# Fitting a helical minibinder to a bacterial FHA domain

The site on this bacterial FHA domain-containing protein posed two chemical problems at once. Its helices offered aromatic and aliphatic side chains, while neighbouring loops carried arginines and lysines. A binder had to cover nonpolar surface without stranding charges away from water.

Target sequence: MAKLIFDYPFMEKEYILDKDEIYIGRLATNDLSIPDYKIFKKLPVTTQKELLNLLTKVSRRHAKITFKNGKYYIQDIGTKGVGSKYGTYVNEIKLEVKKEYPLSPGDRIRFGSVECIFED

Starting minibinder, 91 residues: DIPEKIKKAFIDFIEELKEIAKEEGVDVEKSLNEIKSEFEDVVKNVDLDELELLLEISYLIVEIEEIFRRNRRARRRFRRRLRRFLRRIFR

All structures and outcomes here were predicted by modelling, with no experimental test. Each mutant was made from, and compared with, the best design so far, called the template.

## 1. p.Glu38Phe + p.Ser58Leu

For binding to the target, p.Glu38Phe + p.Ser58Leu was predicted to be harmful. In the binder's second helix, Glu38 had formed a salt bridge with target Arg60; in the third, Ser58 had only grazed target Leu52 and Thr56. Phenylalanine could not supply that bridge, but the mutant had no reliable pose, and neither change could be blamed alone.

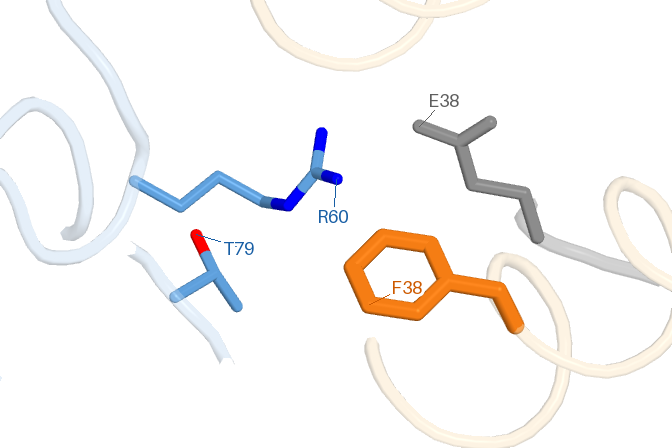
The p.Glu38Phe change near target Arg60 and Thr79, with the old side chain gray, the new one orange and target residues blue. These views use one predicted model apiece and draw its polar contacts as dashes; some don't hold up in repeat predictions, and the text doesn't count them.

## 2. p.Glu56Asp + p.Tyr59Asn

With p.Glu56Asp + p.Tyr59Asn, the complex was expected to be about as stable as before. On the binder's third helix, the shorter Asp56 kept salt bridges to target Arg26 and Arg60. Asn59 lost the tyrosine's packing on target Lys85 but hydrogen-bonded to Arg26 and the Thr56 backbone, while binder Asp49 gained a bridge to target Lys41. Gains and losses may have cancelled, and the template stayed.

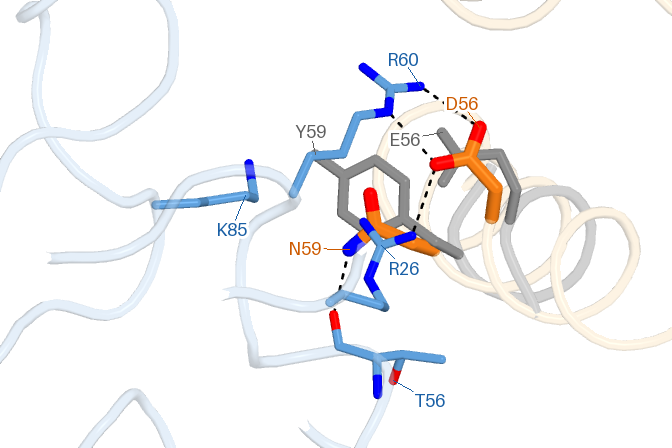
The p.Glu56Asp + p.Tyr59Asn changes beside target Arg26, Thr56, Arg60 and Lys85.

## 3. p.Leu51Trp

The p.Leu51Trp mutant was predicted to be a better binder than the template, and replaced it. Leu51, on the binder's third helix, had rested against target Phe40 and Lys41; the broad indole ring also reached Tyr37, plausibly burying more surface. The pose shifted, moving binder Leu55 off target Arg26 and Leu55 and onto Phe40. Binder Tyr59 gained a hydrogen bond to target Tyr37, while binder Glu52 lost touch with that ring.

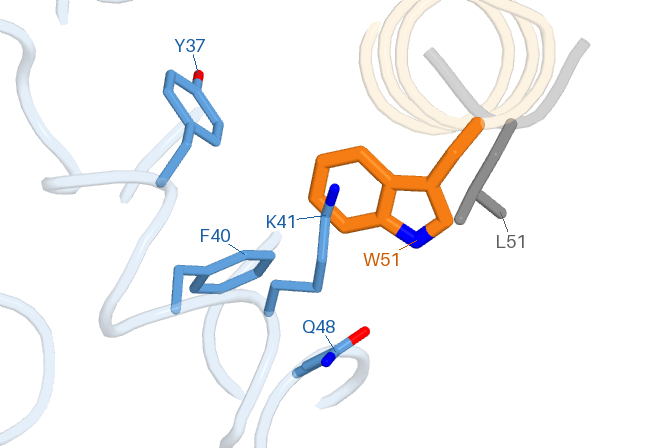
The p.Leu51Trp change at target Tyr37, Phe40, Lys41 and Gln48, with the old binder laid onto the new pose.

## 4. p.Glu52Asn

The p.Glu52Asn change made little difference to predicted binding. Binder Glu52 now had no steady partner, and asparagine merely brushed target Ala28. Neither polar side chain seemed to contribute much, and the template was retained.

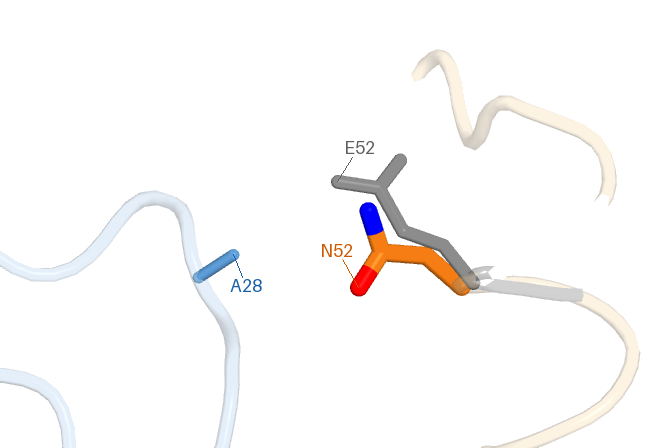
The p.Glu52Asn change near target Ala28.

## 5. p.Glu52Leu + p.Tyr59Phe

The affinity of p.Glu52Leu + p.Tyr59Phe was estimated to be higher than the template's, and both changes were carried forward. Binder Leu52 packed on target Tyr37, where glutamate had made no lasting contact. Binder Phe59 gave up the hydrogen bond to Tyr37 but still lay against target Arg26, Leu52, Leu55 and Thr56. A more nonpolar face probably suited this patch, although the two contributions were not separated.

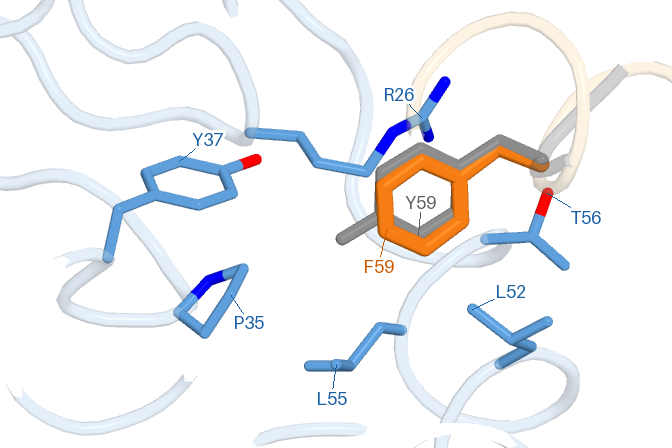
The p.Tyr59Phe change among target Arg26, Pro35, Tyr37, Leu52, Leu55 and Thr56.

## 6. p.Glu38Lys

The p.Glu38Lys change was predicted to harm binding. Binder Lys38 still leaned on target Arg60, but the salt bridge was gone. Placing like charges together probably added to the cost.

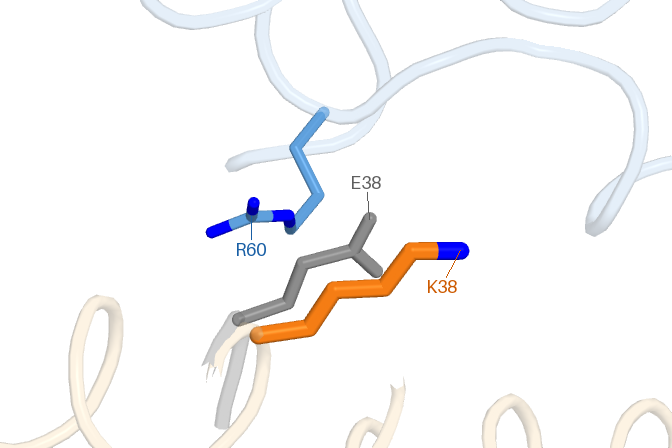
The p.Glu38Lys change beside target Arg60.

## 7. p.Leu55Asp

Once the binder acquired p.Leu55Asp, the modelled complex was far less stable. Binder Leu55 had nestled against target Tyr37 and Phe40, and the mutant found no dependable pose. A short carboxylate would cover those rings poorly and be costly to remove from water.

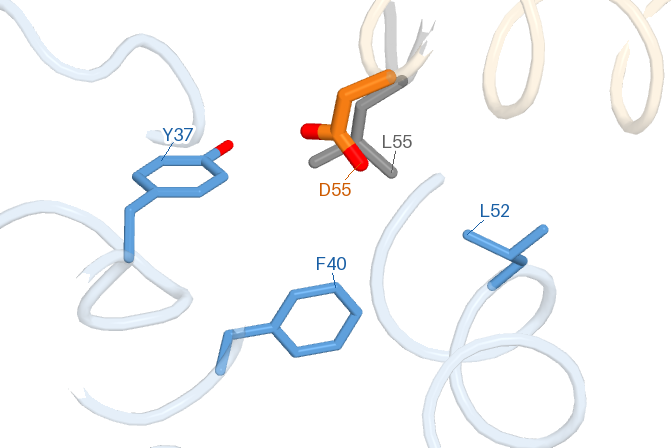
The p.Leu55Asp change near target Tyr37, Phe40 and Leu52, with the mutant laid onto the template's pose.

## 8. p.Phe59Ile

With p.Phe59Ile, the design was expected to be a poorer binder than the template. Isoleucine kept contact with target Arg26 and Thr56 but missed Leu52 and Leu55, suggesting that it lacked the ring's reach. New packing between binder Glu63 and target Thr56 did not compensate.

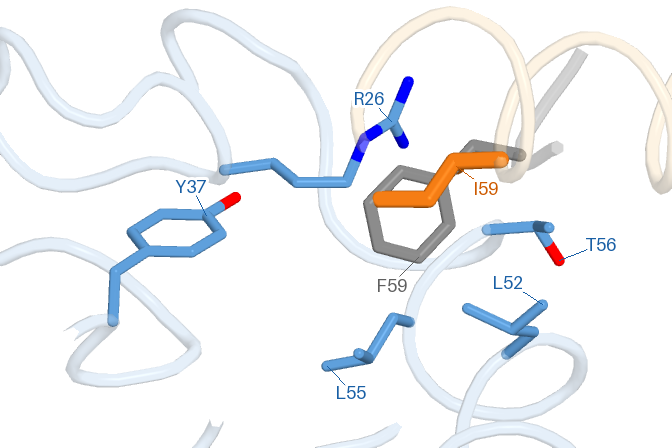
The p.Phe59Ile change among target Arg26, Tyr37, Leu52, Leu55 and Thr56.

## 9. p.Glu38Asp + p.Glu63Phe

The p.Glu38Asp + p.Glu63Phe pair gave a worse predicted binder. Binder Asp38 still bridged to target Arg60 and added Lys80. On the third helix, Phe63 traded a salt bridge with target Arg26 for packing on Lys85. Binder Val42 also left target Leu27, while binder Leu52 gained target Ala28. The lost bridge was a plausible cause, but was not isolated.

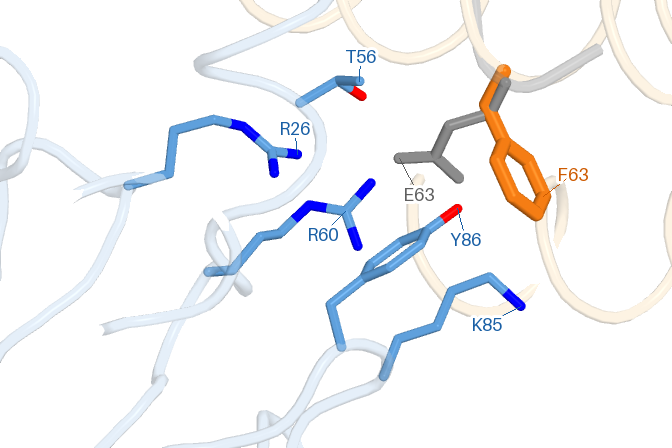
The p.Glu63Phe change near target Arg26, Thr56, Arg60, Lys85 and Tyr86.

## 10. p.Leu55Glu + p.Ser58Pro

Estimated affinity for p.Leu55Glu + p.Ser58Pro was far below the template's. Binder Glu55 touched target Tyr37 and Lys41 but no longer Phe40, and binder Trp51 lost its packing on all three. Pro58 pressed on target Leu52, where serine had barely reached. Either the charge beside aromatic rings or proline's distortion of the helix could have been responsible.

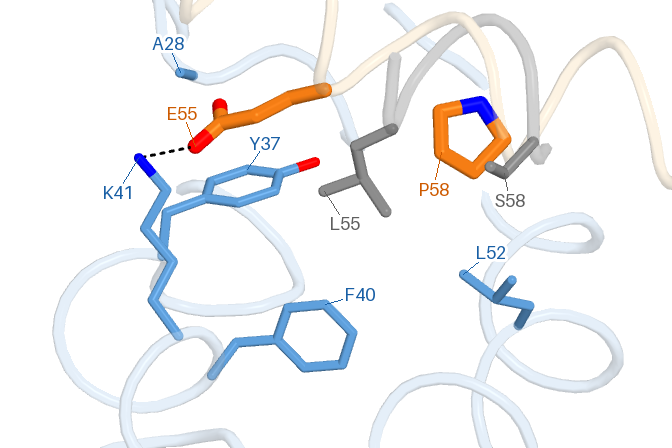
The p.Leu55Glu + p.Ser58Pro changes near target Ala28, Tyr37, Phe40, Lys41 and Leu52.

## 11. p.Val42Ser + p.Val62Ser

For binding, p.Val42Ser + p.Val62Ser was predicted to be very harmful. Val42, on the binder's second helix, had packed on target Leu27, and Val62, on the third, on target Thr56. No convincing pose remained, perhaps because small polar serines could not replace that nonpolar contact. Each valine's share was unresolved.

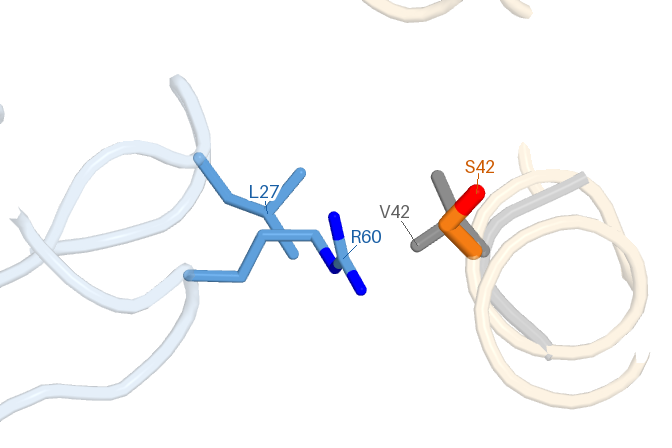
The p.Val42Ser change near target Leu27 and Arg60, with the mutant laid onto the template's pose.

## 12. p.Glu38Lys + p.Glu56Met

With p.Glu38Lys + p.Glu56Met, the complex was expected to be much less stable. Both binder glutamates had paired with target Arg60, and without them the pose became uncertain. Lys38 alone had been less damaging, suggesting that losing the second acid deepened the penalty.

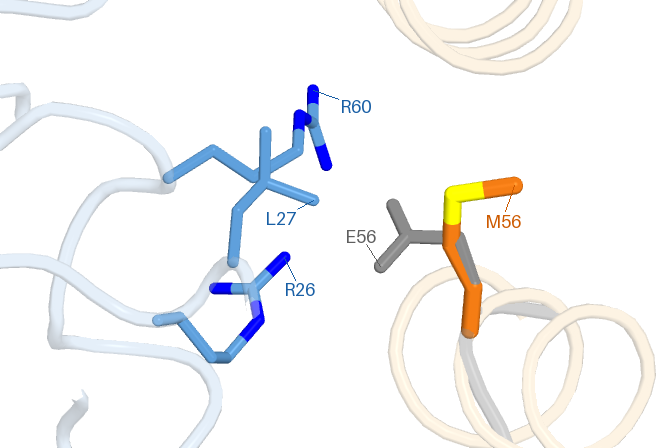
The p.Glu56Met change near target Arg26, Leu27 and Arg60, with the mutant laid onto the template's pose.

## 13. p.Glu63Lys

The p.Glu63Lys mutant was predicted to be a weaker binder than the template. Binder Glu63 had bridged to target Arg26, whereas lysine only skimmed target Thr56. A positive charge apparently fitted poorly at this basic edge.

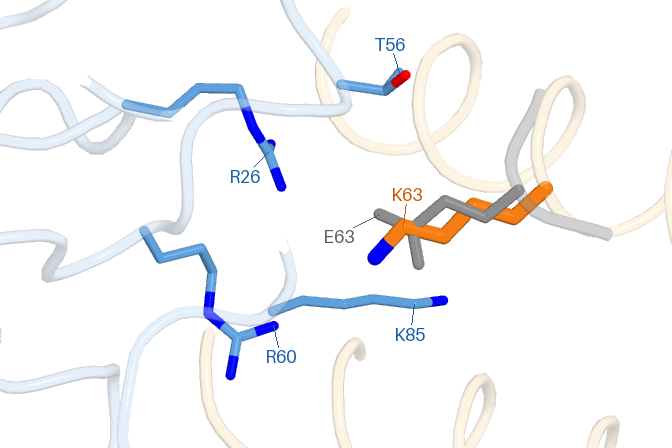
The p.Glu63Lys change near target Arg26, Thr56, Arg60 and Lys85.

## 14. p.Glu56Ala + p.Phe59Leu

The p.Glu56Ala + p.Phe59Leu pair gave a far worse predicted binder. Alanine removed the acid facing target Arg60, and leucine replaced the ring that had spanned target Arg26, Leu52, Leu55 and Thr56. With no trustworthy pose, the damage could not be apportioned.

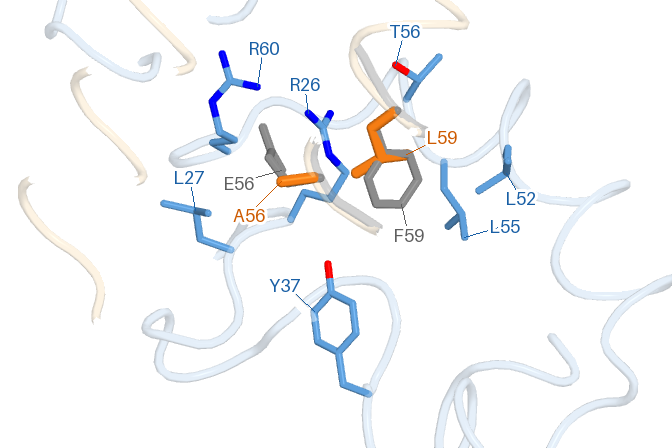
The p.Glu56Ala + p.Phe59Leu changes near target Arg26, Tyr37, Leu52, Leu55, Thr56 and Arg60, with the mutant laid onto the template's pose.

## 15. p.Val42Leu + p.Phe59Leu

The affinity of p.Val42Leu + p.Phe59Leu was estimated to be lower than the template's. Binder Leu42 still met target Leu27, and Leu59 kept all the ring's partners, so the contacts did not explain the decline. The milder drop here did hint that Ala56 had contributed to the previous mutant's loss.

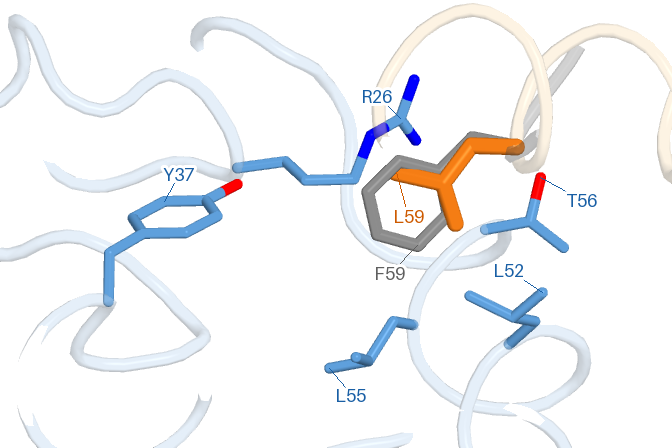
The p.Phe59Leu change among target Arg26, Tyr37, Leu52, Leu55 and Thr56.

## 16. p.Leu60Asp

The p.Leu60Asp change was predicted to be highly beneficial, and this mutant became the template. Leu60, on the binder's third helix, had hardly touched target Arg60; aspartate formed a salt bridge with it, probably completing an acidic cluster with binder Glu38 and Glu56. Binder Glu38 also gained a hydrogen bond to target Thr79, and binder Leu52 reached target Ala28, although binder Glu63 lost its bridge to target Arg26.

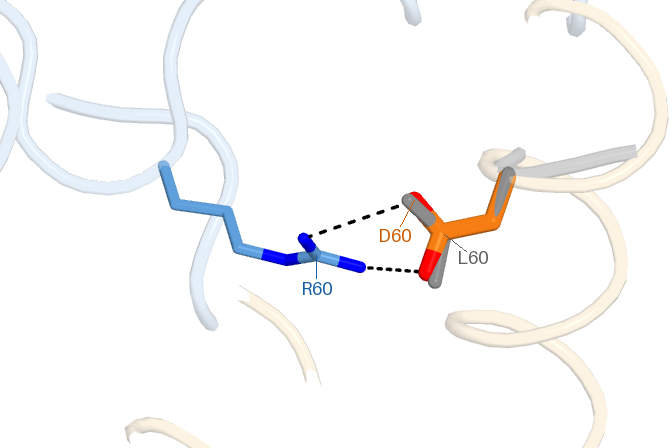
The p.Leu60Asp change beside target Arg60.

## 17. p.Glu56Lys

With p.Glu56Lys, the modelled complex was far less stable. Binder Glu56 had bridged to target Arg26 and Arg60 and made a backbone hydrogen bond with the latter. The mutant had no credible pose, consistent with repulsion between lysine and both arginines.

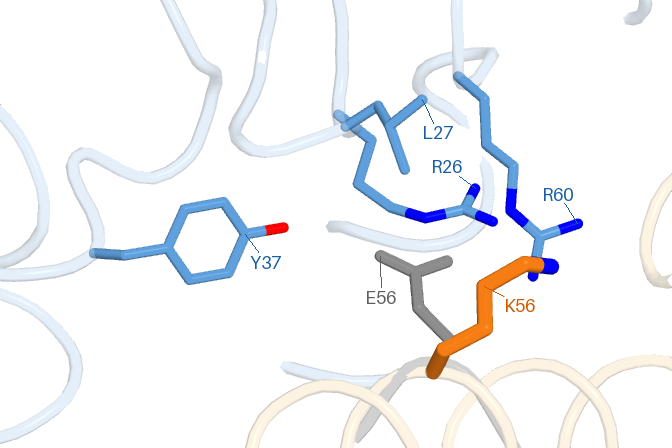
The p.Glu56Lys change near target Arg26, Leu27, Tyr37 and Arg60, with the mutant laid onto the template's pose.

## What this target wanted from a binder

The best design was mutant 16, carrying p.Leu51Trp + p.Glu52Leu + p.Tyr59Phe + p.Leu60Asp. It had a confidently modelled interface and was predicted to bind far better than the starting design.

Final sequence: DIPEKIKKAFIDFIEELKEIAKEEGVDVEKSLNEIKSEFEDVVKNVDLDEWLLLLEISFDIVEIEEIFRRNRRARRRFRRRLRRFLRRIFR

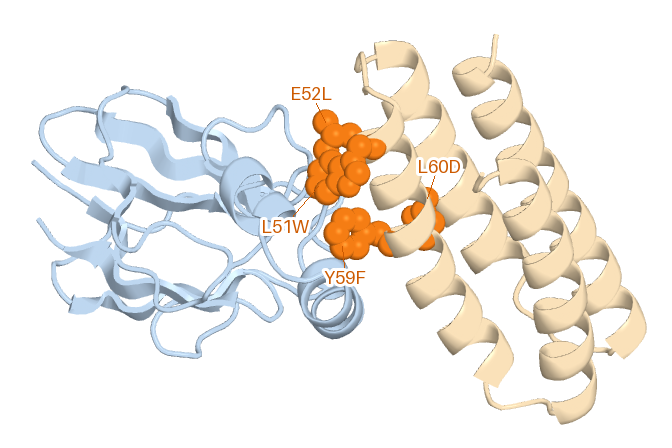
The whole final complex, with the target pale blue, the binder pale orange and side chains that differ from the start as orange spheres.

The predictions favored acids facing the target's basic loops. Binder Glu38, Glu56 and Asp60 converged on target Arg60, with Glu56 also engaging Arg26, while binder Glu63 finally paired with target Lys85. Aspartate at binder position 56 appeared tolerable, though only in a paired change.

Against the target's helices, the predictions favored nonpolar bulk. Binder Trp51, Leu52 and Leu55 covered the patch around target Tyr37 and Phe40, and binder Phe59 reached target Leu52 and Leu55, where isoleucine fell short. Binder Val42 and Val62 added packing on target Leu27 and Thr56, respectively.

The changes to avoid, by these models, were lysine at binder positions 38, 56 or 63 and an acid at 55. Paired changes also cautioned against removing the charge at 56, placing proline in the third helix, or turning both valines into serine.